# Nanobody substitutions against a Pseudomonas molybdenum-dependent transcriptional regulator

Target, the molybdenum-dependent transcriptional regulator from Pseudomonas: MSLPTLLSQHIVRRPQRIALLQHIAEQGSITRAAKSAGLSYKAAWDAIDELNNLAQKPLVERSVGGKGGGGAKLSSEGERVLRLYQKLQALQAQVLEAAEEASDLDLLGRLMLRTSARNQLHGKVVAIDAQGRNDRIRLELAEGLLIDAQITHDSTLRLELETGTEVVALIKAGWLELLGIDQAATHGNNCLKGTIEEILDAEDSPSEVRIGLPNGQTLCALAEPLHLKNLGLAAGKPVQVQFAPSNILLGTPL

Starting nanobody, numbered sequentially along the chain: QVQLQQSGGGLVQAGGSLRLSCAASGRTSDIKVMGWFRQAPGKEREFVGGIYWRSDYTTYADSVRGRFTISRDDAKATVYLQMNSLKPEDTAVYYCATSTTLTYLTDSSYYDIWGQGTQVTVSS

Predicted starting complex, target first:
């Protein structure tokens, strides 16, 4: 597993650990950086050890000298990792906003693996309904499983979309809304019924909810634990997932 | 609100043909999909075929693929099920159904508005 792939996993699952590197670079002190990252001193060192093991090089160096004995700075590899993280974080919003302009699905897929976006659904265009500046693109994800995507007309042309074109639908996990099975969906939204397969809790972050669809495909959504509790949602429970057509980004495979 | 009115059906000999109709009224602009289902006595309701509303996209159950065809008349807000080469195992009550949200065409639980049902009987 390459360093960028490992870093992407840490951005999604453990953002505090990467943020710790940033605080060390800014403050020169693990004690202060730990406080800024909301970690104990021991937890900060454990996180540094984990990052060093993943990188297979030291990312943090102790300051030499007797001044309090606790100074620290990033190594040259630590600075490189932090720069890569900062670039990935900045590109995440730009990639999602600009995805309608991209024609290289492999590049977009690699960037999405390095970001918080979790849903890459393969499908086929079955209808295009032009609506002025925007087009409604109707997608078949599996036989009889349909969603709509709304993209600009320029994007339809740039991607050369027509009936039969294979596409990848990219949906940020945070843009999926979970509903109880008896809740009414918003008119015009995509609304899919599924079963919660698992819920993965995370420190100081929304839970990751993996949802199985009837045809075997899966979705990953982010949900606050209180929201899950209020809806009575747990592994094995039925659920509805809704999302707006405008929250779907489209790309074509190579 | 959408309402569905079915017509057609009846008795036919094996190898024959029938055409079923399903006319939608009310807020038909809200319709996203139309499906045909059937239920033989003592059996669960099963998918026959479906169409995305005001589109040529259709799909069919394997048991009827190549024999049944769904068509549409958008001016009348009506879809048709043309059933050819009918077999005795096609005997059932046929239902049309629709949803006003995007849905999985083959699963009856995604449909919330149903027609009254039409008997089709295929004799040997």
């Amino acid at each position: 597993m390459s360093l960028p792939t490992l870093l992407s996993q840490h951005i999604v699952r453990r953002p505090q650990r990467i943020a710790l590197l940033q605080h060390i670079a800014e403050q020169g002190s693990i004690t202060r950086a730990a406080k800024s990252a909301g970690l104990s001193y021991k937890a900060a060192w454990d996180a540094i050890d984990e990052l060093n093991n993943l990188a297979q090089k030291p990312l943090v160096e102790r300051s030499v000298g007797g001044k309090g004995g606790g100074g620290a700075k990033l190594s040259s590899e630590g600075e490189r990792v932090l720069r890569l993280y900062q670039k990935l974080q900045a590109l995440q919003a730009q990639v999602l906003e600009a995805a309608e302009e991209a024609s290289d699905l492999d590049l977009l897929g690699r960037l999405m693996l390095r970001t918080s976006a979790r849903n890459q659904l393969h499908g086929k265009v079955v209808a295009i309904d032009a609506q002025g500046r925007n087009d409604r693109i109707r997608l078949e994800l599996a036989e009889g499983l349909l969603i709509d995507a709304q993209i600009t007309h320029d994007s339809t042309l740039r991607l050369e979309l027509e009936t039969g074109t294979e596409v990848v639908a990219l949906i940020k996990a945070g843009w999926l809304e979970l509903l109880g099975i008896d809740q009414a969906a918003t008119h015009g939204n995509n609304c899919l019924k599924g079963t919660i397969e698992e819920i993965l809790d995370a420190e100081d972050s929304p839970s990751e909810v993996r949802i199985g669809l009837p045809n075997g495909q899966t979705l990953c959504a982010l949900a606050e634990p209180l929201h899950l509790k209020n809806l009575g949602l747990a592994a094995g429970k039925p659920v509805q997932v809704q999302f707006a057509p405008s929250n779907i980004l489209l790309g074509t495979p190579l | 609100q959408v309402q569905l009115q079915q017509s057609g059906g009846g008795l036919v000999q094996a190898g024959g043909s029938l055409r079923l109709s399903c006319a939608a009224s009310g807020r038909t602009s809200d319709i996203k999909v139309m499906g045909w289902f059937r239920q033989a006595p003592g059996k669960e309701r099963e998918f026959v075929g479906g169409i995305y509303w005001r589109s040529d996209y259709t799909t069919y159950a394997d048991s009827v693929r190549g024999r049944f065809t769904i068509s549409r008349d958008d001016a009348k807000a009506t879809v048709y099920l043309q059933m050819n080469s009918l077999k005795p195992e096609d005997t059932a009550v046929y239902y049309c159904a629709t949803s006003t949200t995007l849905t999985y065409l083959t699963d009856s639980s995604y449909y919330d508005i149903w027609g009254q049902g039409t008997q089709v009987t295929v004799s040997s």

Every structure and binding outcome here was computed, and none was measured.

## Across the three binding loops

When Thr106Lys + Ser109Glu was introduced into the binder's CDR3 in trial 1, predicted binding weakened. Two small hydroxyl side chains became long, charged ones. Neither the start nor the variant had a reliable placement on the target, so contacts could not explain the result. The start remained the running best.

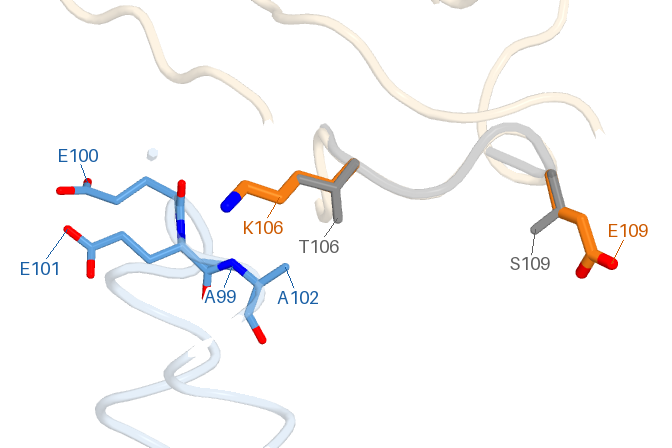
Thr106Lys + Ser109Glu near target Ala99, Glu100, Glu101 and Ala102, with the old binder overlaid on the new pose, old side chains gray, new ones orange and target residues blue. Throughout, dashed lines are the polar contacts of just the one model drawn; the text counts only contacts that most of the models share.

Carrying Asp30Leu + Tyr57Leu in trial 2, the binder had a weaker predicted interaction than the running best. The substitutions removed a charge from CDR1 and an aromatic ring from CDR2. The pose stayed uncertain, and the pair was discarded.

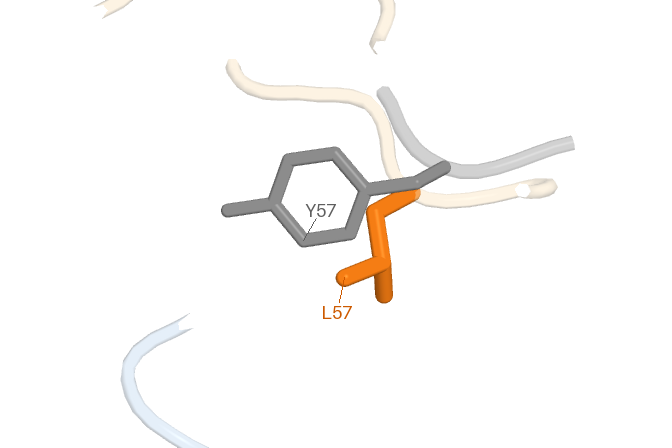
Tyr57Leu, with the old binder overlaid on the new pose and no target residue near enough to draw.

Trial 3 predicted that Leu102Trp + Thr106Asn would compromise binding. Placing a bulky ring and an amide in CDR3 yielded no trustworthy interface, and neither was kept.

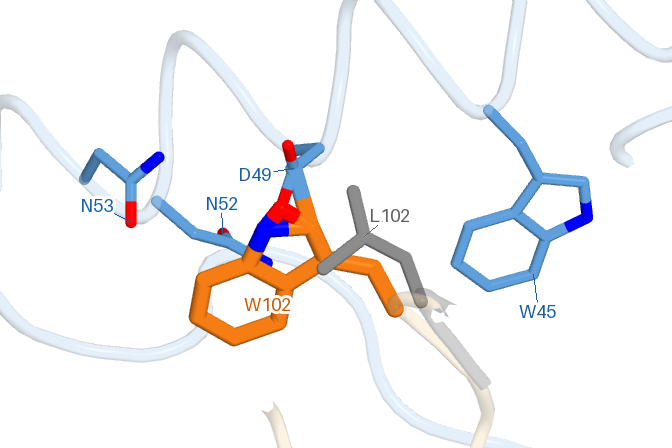
Leu102Trp near target Trp45, Asp49, Asn52 and Asn53, with the old binder overlaid on the new pose.

In trial 4, Arg54Tyr + Thr100Ile was classed as reducing predicted affinity. CDR2 lost a positive charge and CDR3 a hydroxyl, but there were no dependable contacts to interpret. Both substitutions were dropped.

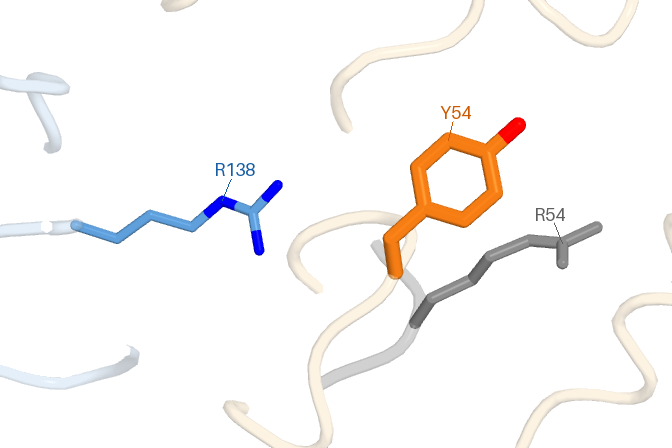
Arg54Tyr beside target Arg138.

Once Tyr57Met + Tyr110Asn was introduced in trial 5, the modelled interaction weakened. CDR2 and CDR3 each gave up an aromatic ring while the binding site remained unresolved, so the start was retained.

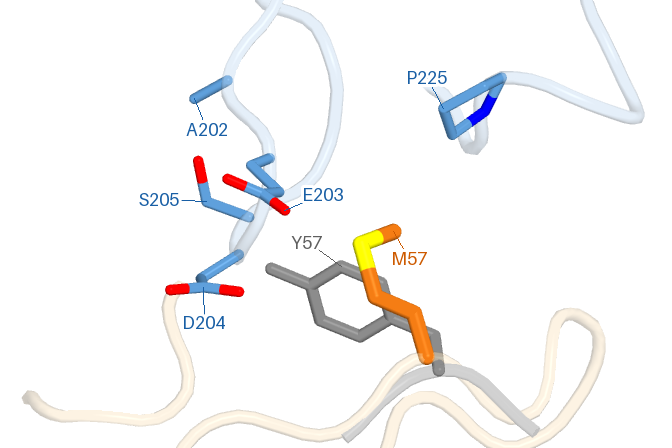
Tyr57Met near target residues Ala202 to Ser205 and Pro225, with the old binder overlaid on the new pose.

## CDR3 and CDR2

When Tyr104His + Tyr110Ile entered the running best in trial 6, predicted binding declined. Both CDR3 side chains became smaller, again without a credible pose to explain the outcome. The pair was set aside.

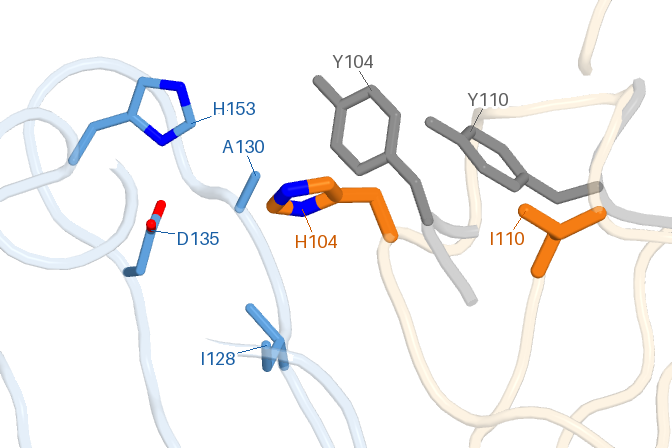
Tyr104His + Tyr110Ile near target Ile128, Ala130, Asp135 and His153, with the old binder overlaid on the new pose.

With Thr59Gln + Tyr110Phe in trial 7, the binder was expected to bind less well than the running best. The CDR2 side chain lengthened, and the CDR3 ring lost its hydroxyl. Placement was still uncertain, and neither change was carried forward.

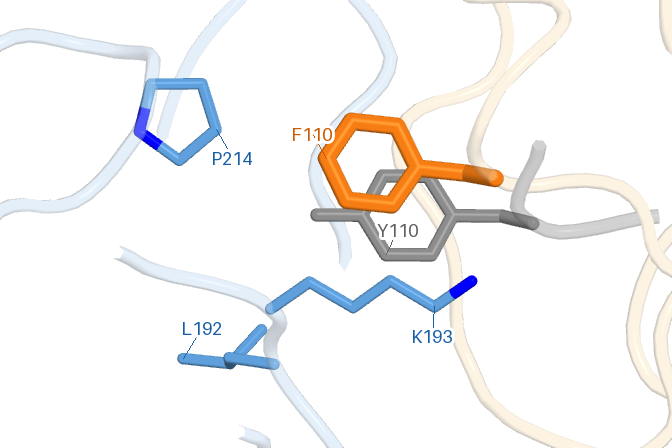
Tyr110Phe near target Leu192, Lys193 and Pro214.

Trial 8 predicted that Leu102Ile + Tyr104Leu would greatly improve binding, and this variant became the running best. Where there had been no reliable contacts, the binder's Ile102 now packed against target Leu146, Ile147, Asp148 and Asn190, and formed backbone-to-backbone hydrogen bonds with Asn189 and Cys191. The binder's Leu104 rested on target Leu145.

Isoleucine branches close to the backbone and favors an extended chain, which may have helped CDR3 lie along the target's strands. Leucine at 104 offered a compact nonpolar partner for another leucine. Because the substitutions arrived together, neither could take the credit alone.

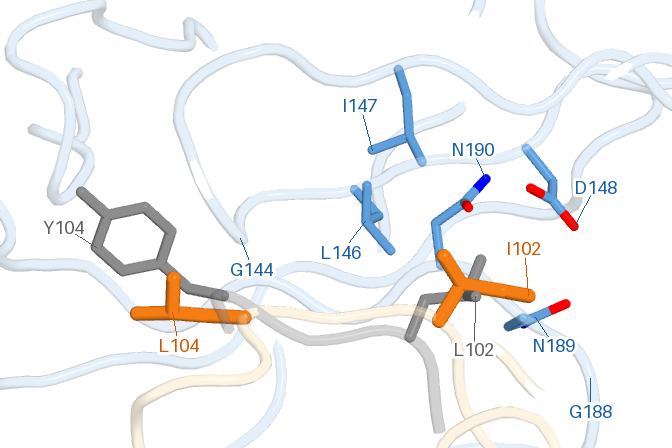
Leu102Ile + Tyr104Leu among target Gly144, Leu146, Ile147, Asp148, Gly188, Asn189 and Asn190.

In trial 9, Tyr52Met + Thr103Gly was classed as enhancing predicted affinity, and both were carried forward. In CDR2, Tyr52 had packed against target Arg138 and Leu146 and hydrogen-bonded to Asp148. Met52 gave up that bond, kept the packing and also reached Val126. In CDR3, Gly103 preserved the backbone hydrogen bond with target Leu146 but lost the threonine's bond to the Cys191 backbone. The binder's Thr101 also lost contact with Cys191.

The design therefore improved despite shedding hydrogen bonds. Flexible methionine may have fitted the largely nonpolar patch better, or glycine may have let the loop settle more comfortably.

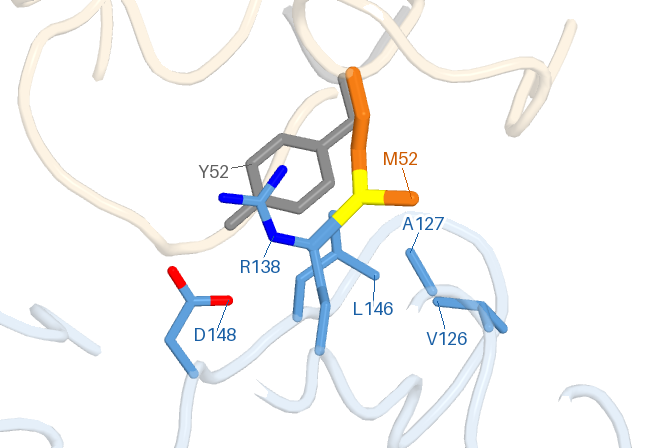
Tyr52Met beside target Val126, Ala127, Arg138, Leu146 and Asp148.

Once Gly103Ala + Leu104Met was introduced in trial 10, the predicted interaction weakened, and the pair was rejected. Gly103's backbone hydrogen bond with target Leu146 disappeared, and Ala103 only grazed Gly144, Leu146 and Cys191. Met104 still packed against target Leu145, as leucine had, while the binder's Thr100 gained a hydrogen bond to target His187.

The lost backbone bond was a plausible cause. However, the larger threonine had made that same bond, so simple crowding by alanine was an incomplete explanation, and Met104 may have contributed.

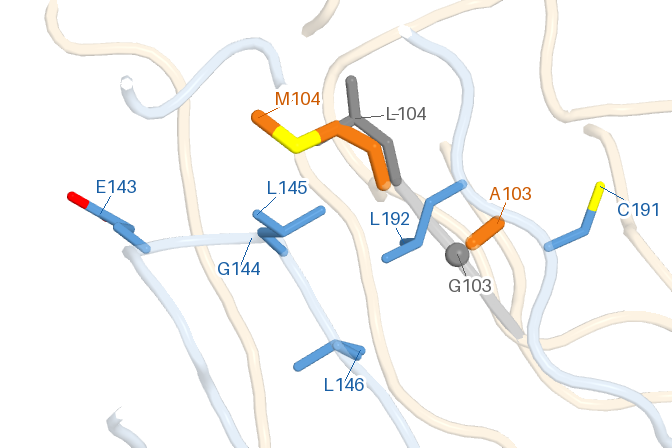
Gly103Ala + Leu104Met beside target Glu143 to Leu146, Cys191 and Leu192.

When Tyr57Trp + Thr100Val was introduced in trial 11, modelled binding fell, and the running best stood. Tyr57 had packed against target Val126, Glu140 and Leu146 while hydrogen-bonding to Glu140 and the Gly144 backbone. Trp57 retained only the Val126 and Leu146 packing. Val100, like threonine, lay against target His187 and made a backbone hydrogen bond with Gly188.

Elsewhere, the binder's Thr59 lost its hydrogen bond and packing with target Glu143, its Leu105 lost packing on Gly144, and its Asp62 approached the similarly charged Glu143. Thr101 regained contact with target Cys191. The losses clustered near position 57, suggesting that the larger ring, lacking tyrosine's hydroxyl, disturbed this polar edge, although Val100 was not tested alone.

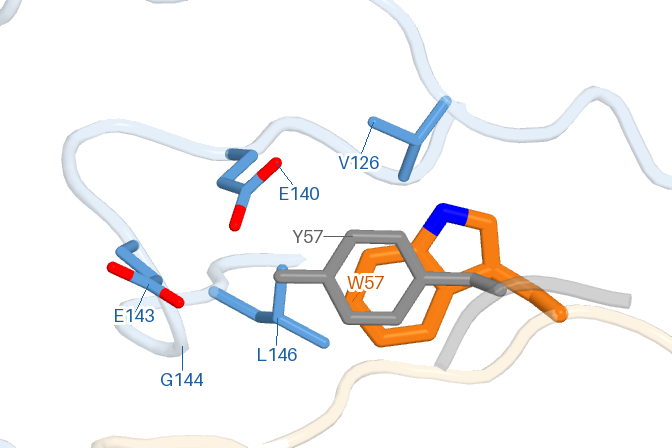
Tyr57Trp beside target Val126, Glu140, Glu143, Gly144 and Leu146.

## CDR1 and the neighboring loops

Carrying Lys32Arg + Val33Ile in trial 12, the binder had a much stronger predicted interaction, and it became the running best. Direct contacts did little to explain this. Arg32, like lysine, sat near the positively charged target Arg136, and neither Val33 nor Ile33 touched the target consistently.

The binder's Thr100 gained a hydrogen bond to target His187, but that bond had also appeared in the weaker variant of trial 10. The CDR1 pair may instead have acted indirectly, by supporting the shape of the adjacent loops.

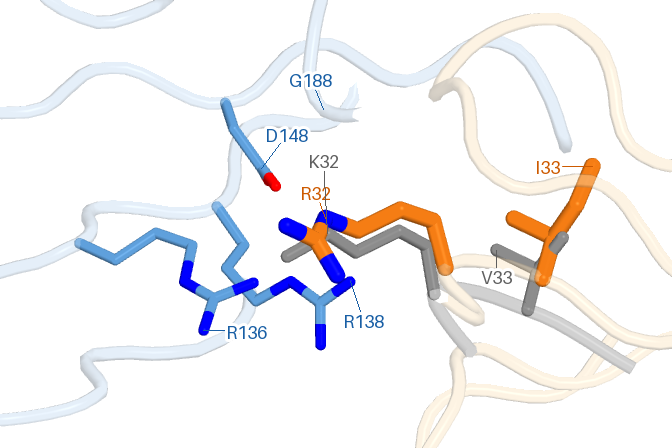
Lys32Arg + Val33Ile near target Arg136, Arg138, Asp148 and Gly188.

Trial 13 predicted that Thr101Asp + Ile102Leu would severely compromise binding, and neither was kept. Thr101 had rested on target Ala185, while Ile102 had packed against Leu146, Ile147 and Asp148 and made backbone hydrogen bonds with Asn189 and Cys191. The variant could no longer be placed reliably.

Leu102 had also been present in the start, which fitted a preference for isoleucine here. Yet putting a charged aspartate beside nonpolar Ala185 could also have been costly.

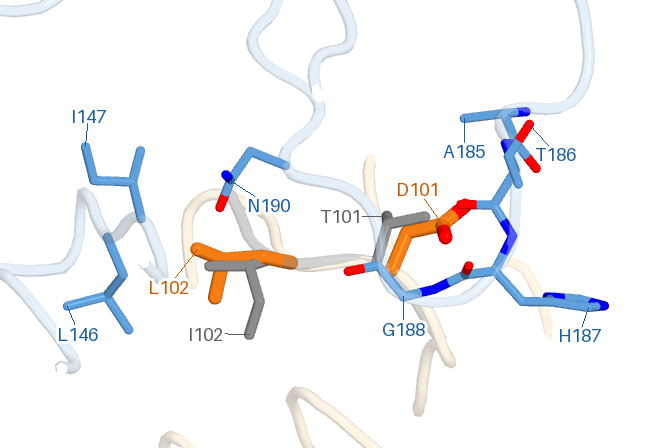
Thr101Asp + Ile102Leu overlaid on the earlier design's pose, near target Leu146, Ile147, Ala185 to Gly188 and Asn190.

In trial 14, Met52Tyr + Thr101Ala was classed as sharply reducing predicted affinity and was discarded. The binder shifted to a different pose. Met52 had packed against target Val126, Arg138 and Leu146, whereas Tyr52 met Pro206, Glu224 and Pro225. Position 101 moved from target Ala185 to Gly174 and Trp175.

Tyr52 had been compatible with the previous site in trial 8. That cast some suspicion on Ala101, though the surrounding sequence had changed in between.

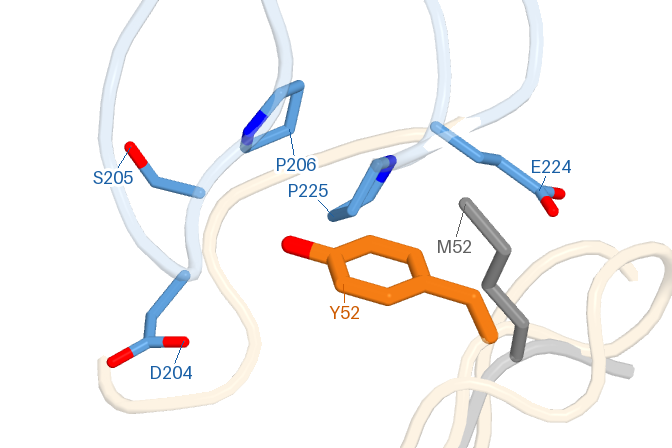
Met52Tyr near target Asp204, Ser205, Pro206, Glu224 and Pro225, with the old binder overlaid on the new pose.

## The whole interface

The best design overall came from trial 12 and carried Lys32Arg + Val33Ile + Tyr52Met + Leu102Ile + Thr103Gly + Tyr104Leu. Its interface was confidently modelled, and its predicted binding far exceeded that of the start.

Final nanobody: QVQLQQSGGGLVQAGGSLRLSCAASGRTSDIRIMGWFRQAPGKEREFVGGIMWRSDYTTYADSVRGRFTISRDDAKATVYLQMNSLKPEDTAVYYCATSTTIGLLTDSSYYDIWGQGTQVTVSS

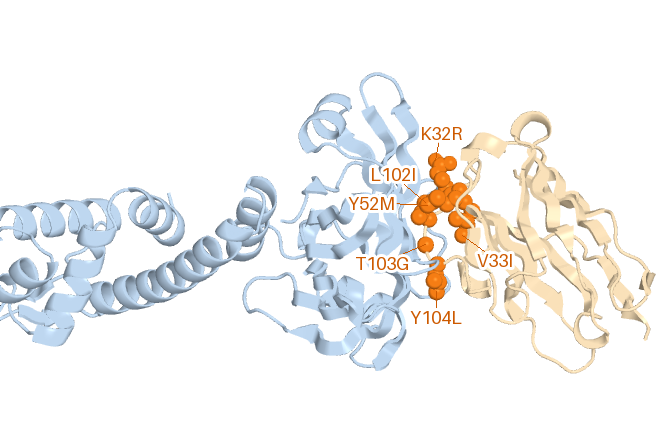
The final complex, with the target pale blue, the binder pale orange and side chains that differ from the start as orange spheres.

The predictions favored a CDR3 whose backbone, from positions 100 to 105, hydrogen-bonded to target Gly144, Leu146, Gly188, Asn189 and Cys191. The preferred side chains were small, hydroxyl-bearing threonines at 100 and 101, branched nonpolar Ile102 and Leu104, and glycine between them. The binder's Leu105 and flexible Met52 joined Ile102 around target Leu146.

At the edges, the favored design supplied polar partners. The binder's Tyr57 hydrogen-bonded to target Glu140, its Thr59 and positively charged framework Arg65 engaged Glu143, and its Ser109 and Tyr110 bonded to Lys193. Arg32 and Ile33 were favored together without a clear contact-based reason.

With the caveat that every substitution was tested in a pair, the predictions argued against tryptophan at 57, alanine at 103 with methionine at 104, and above all replacing Thr101 while reverting Ile102 or Met52.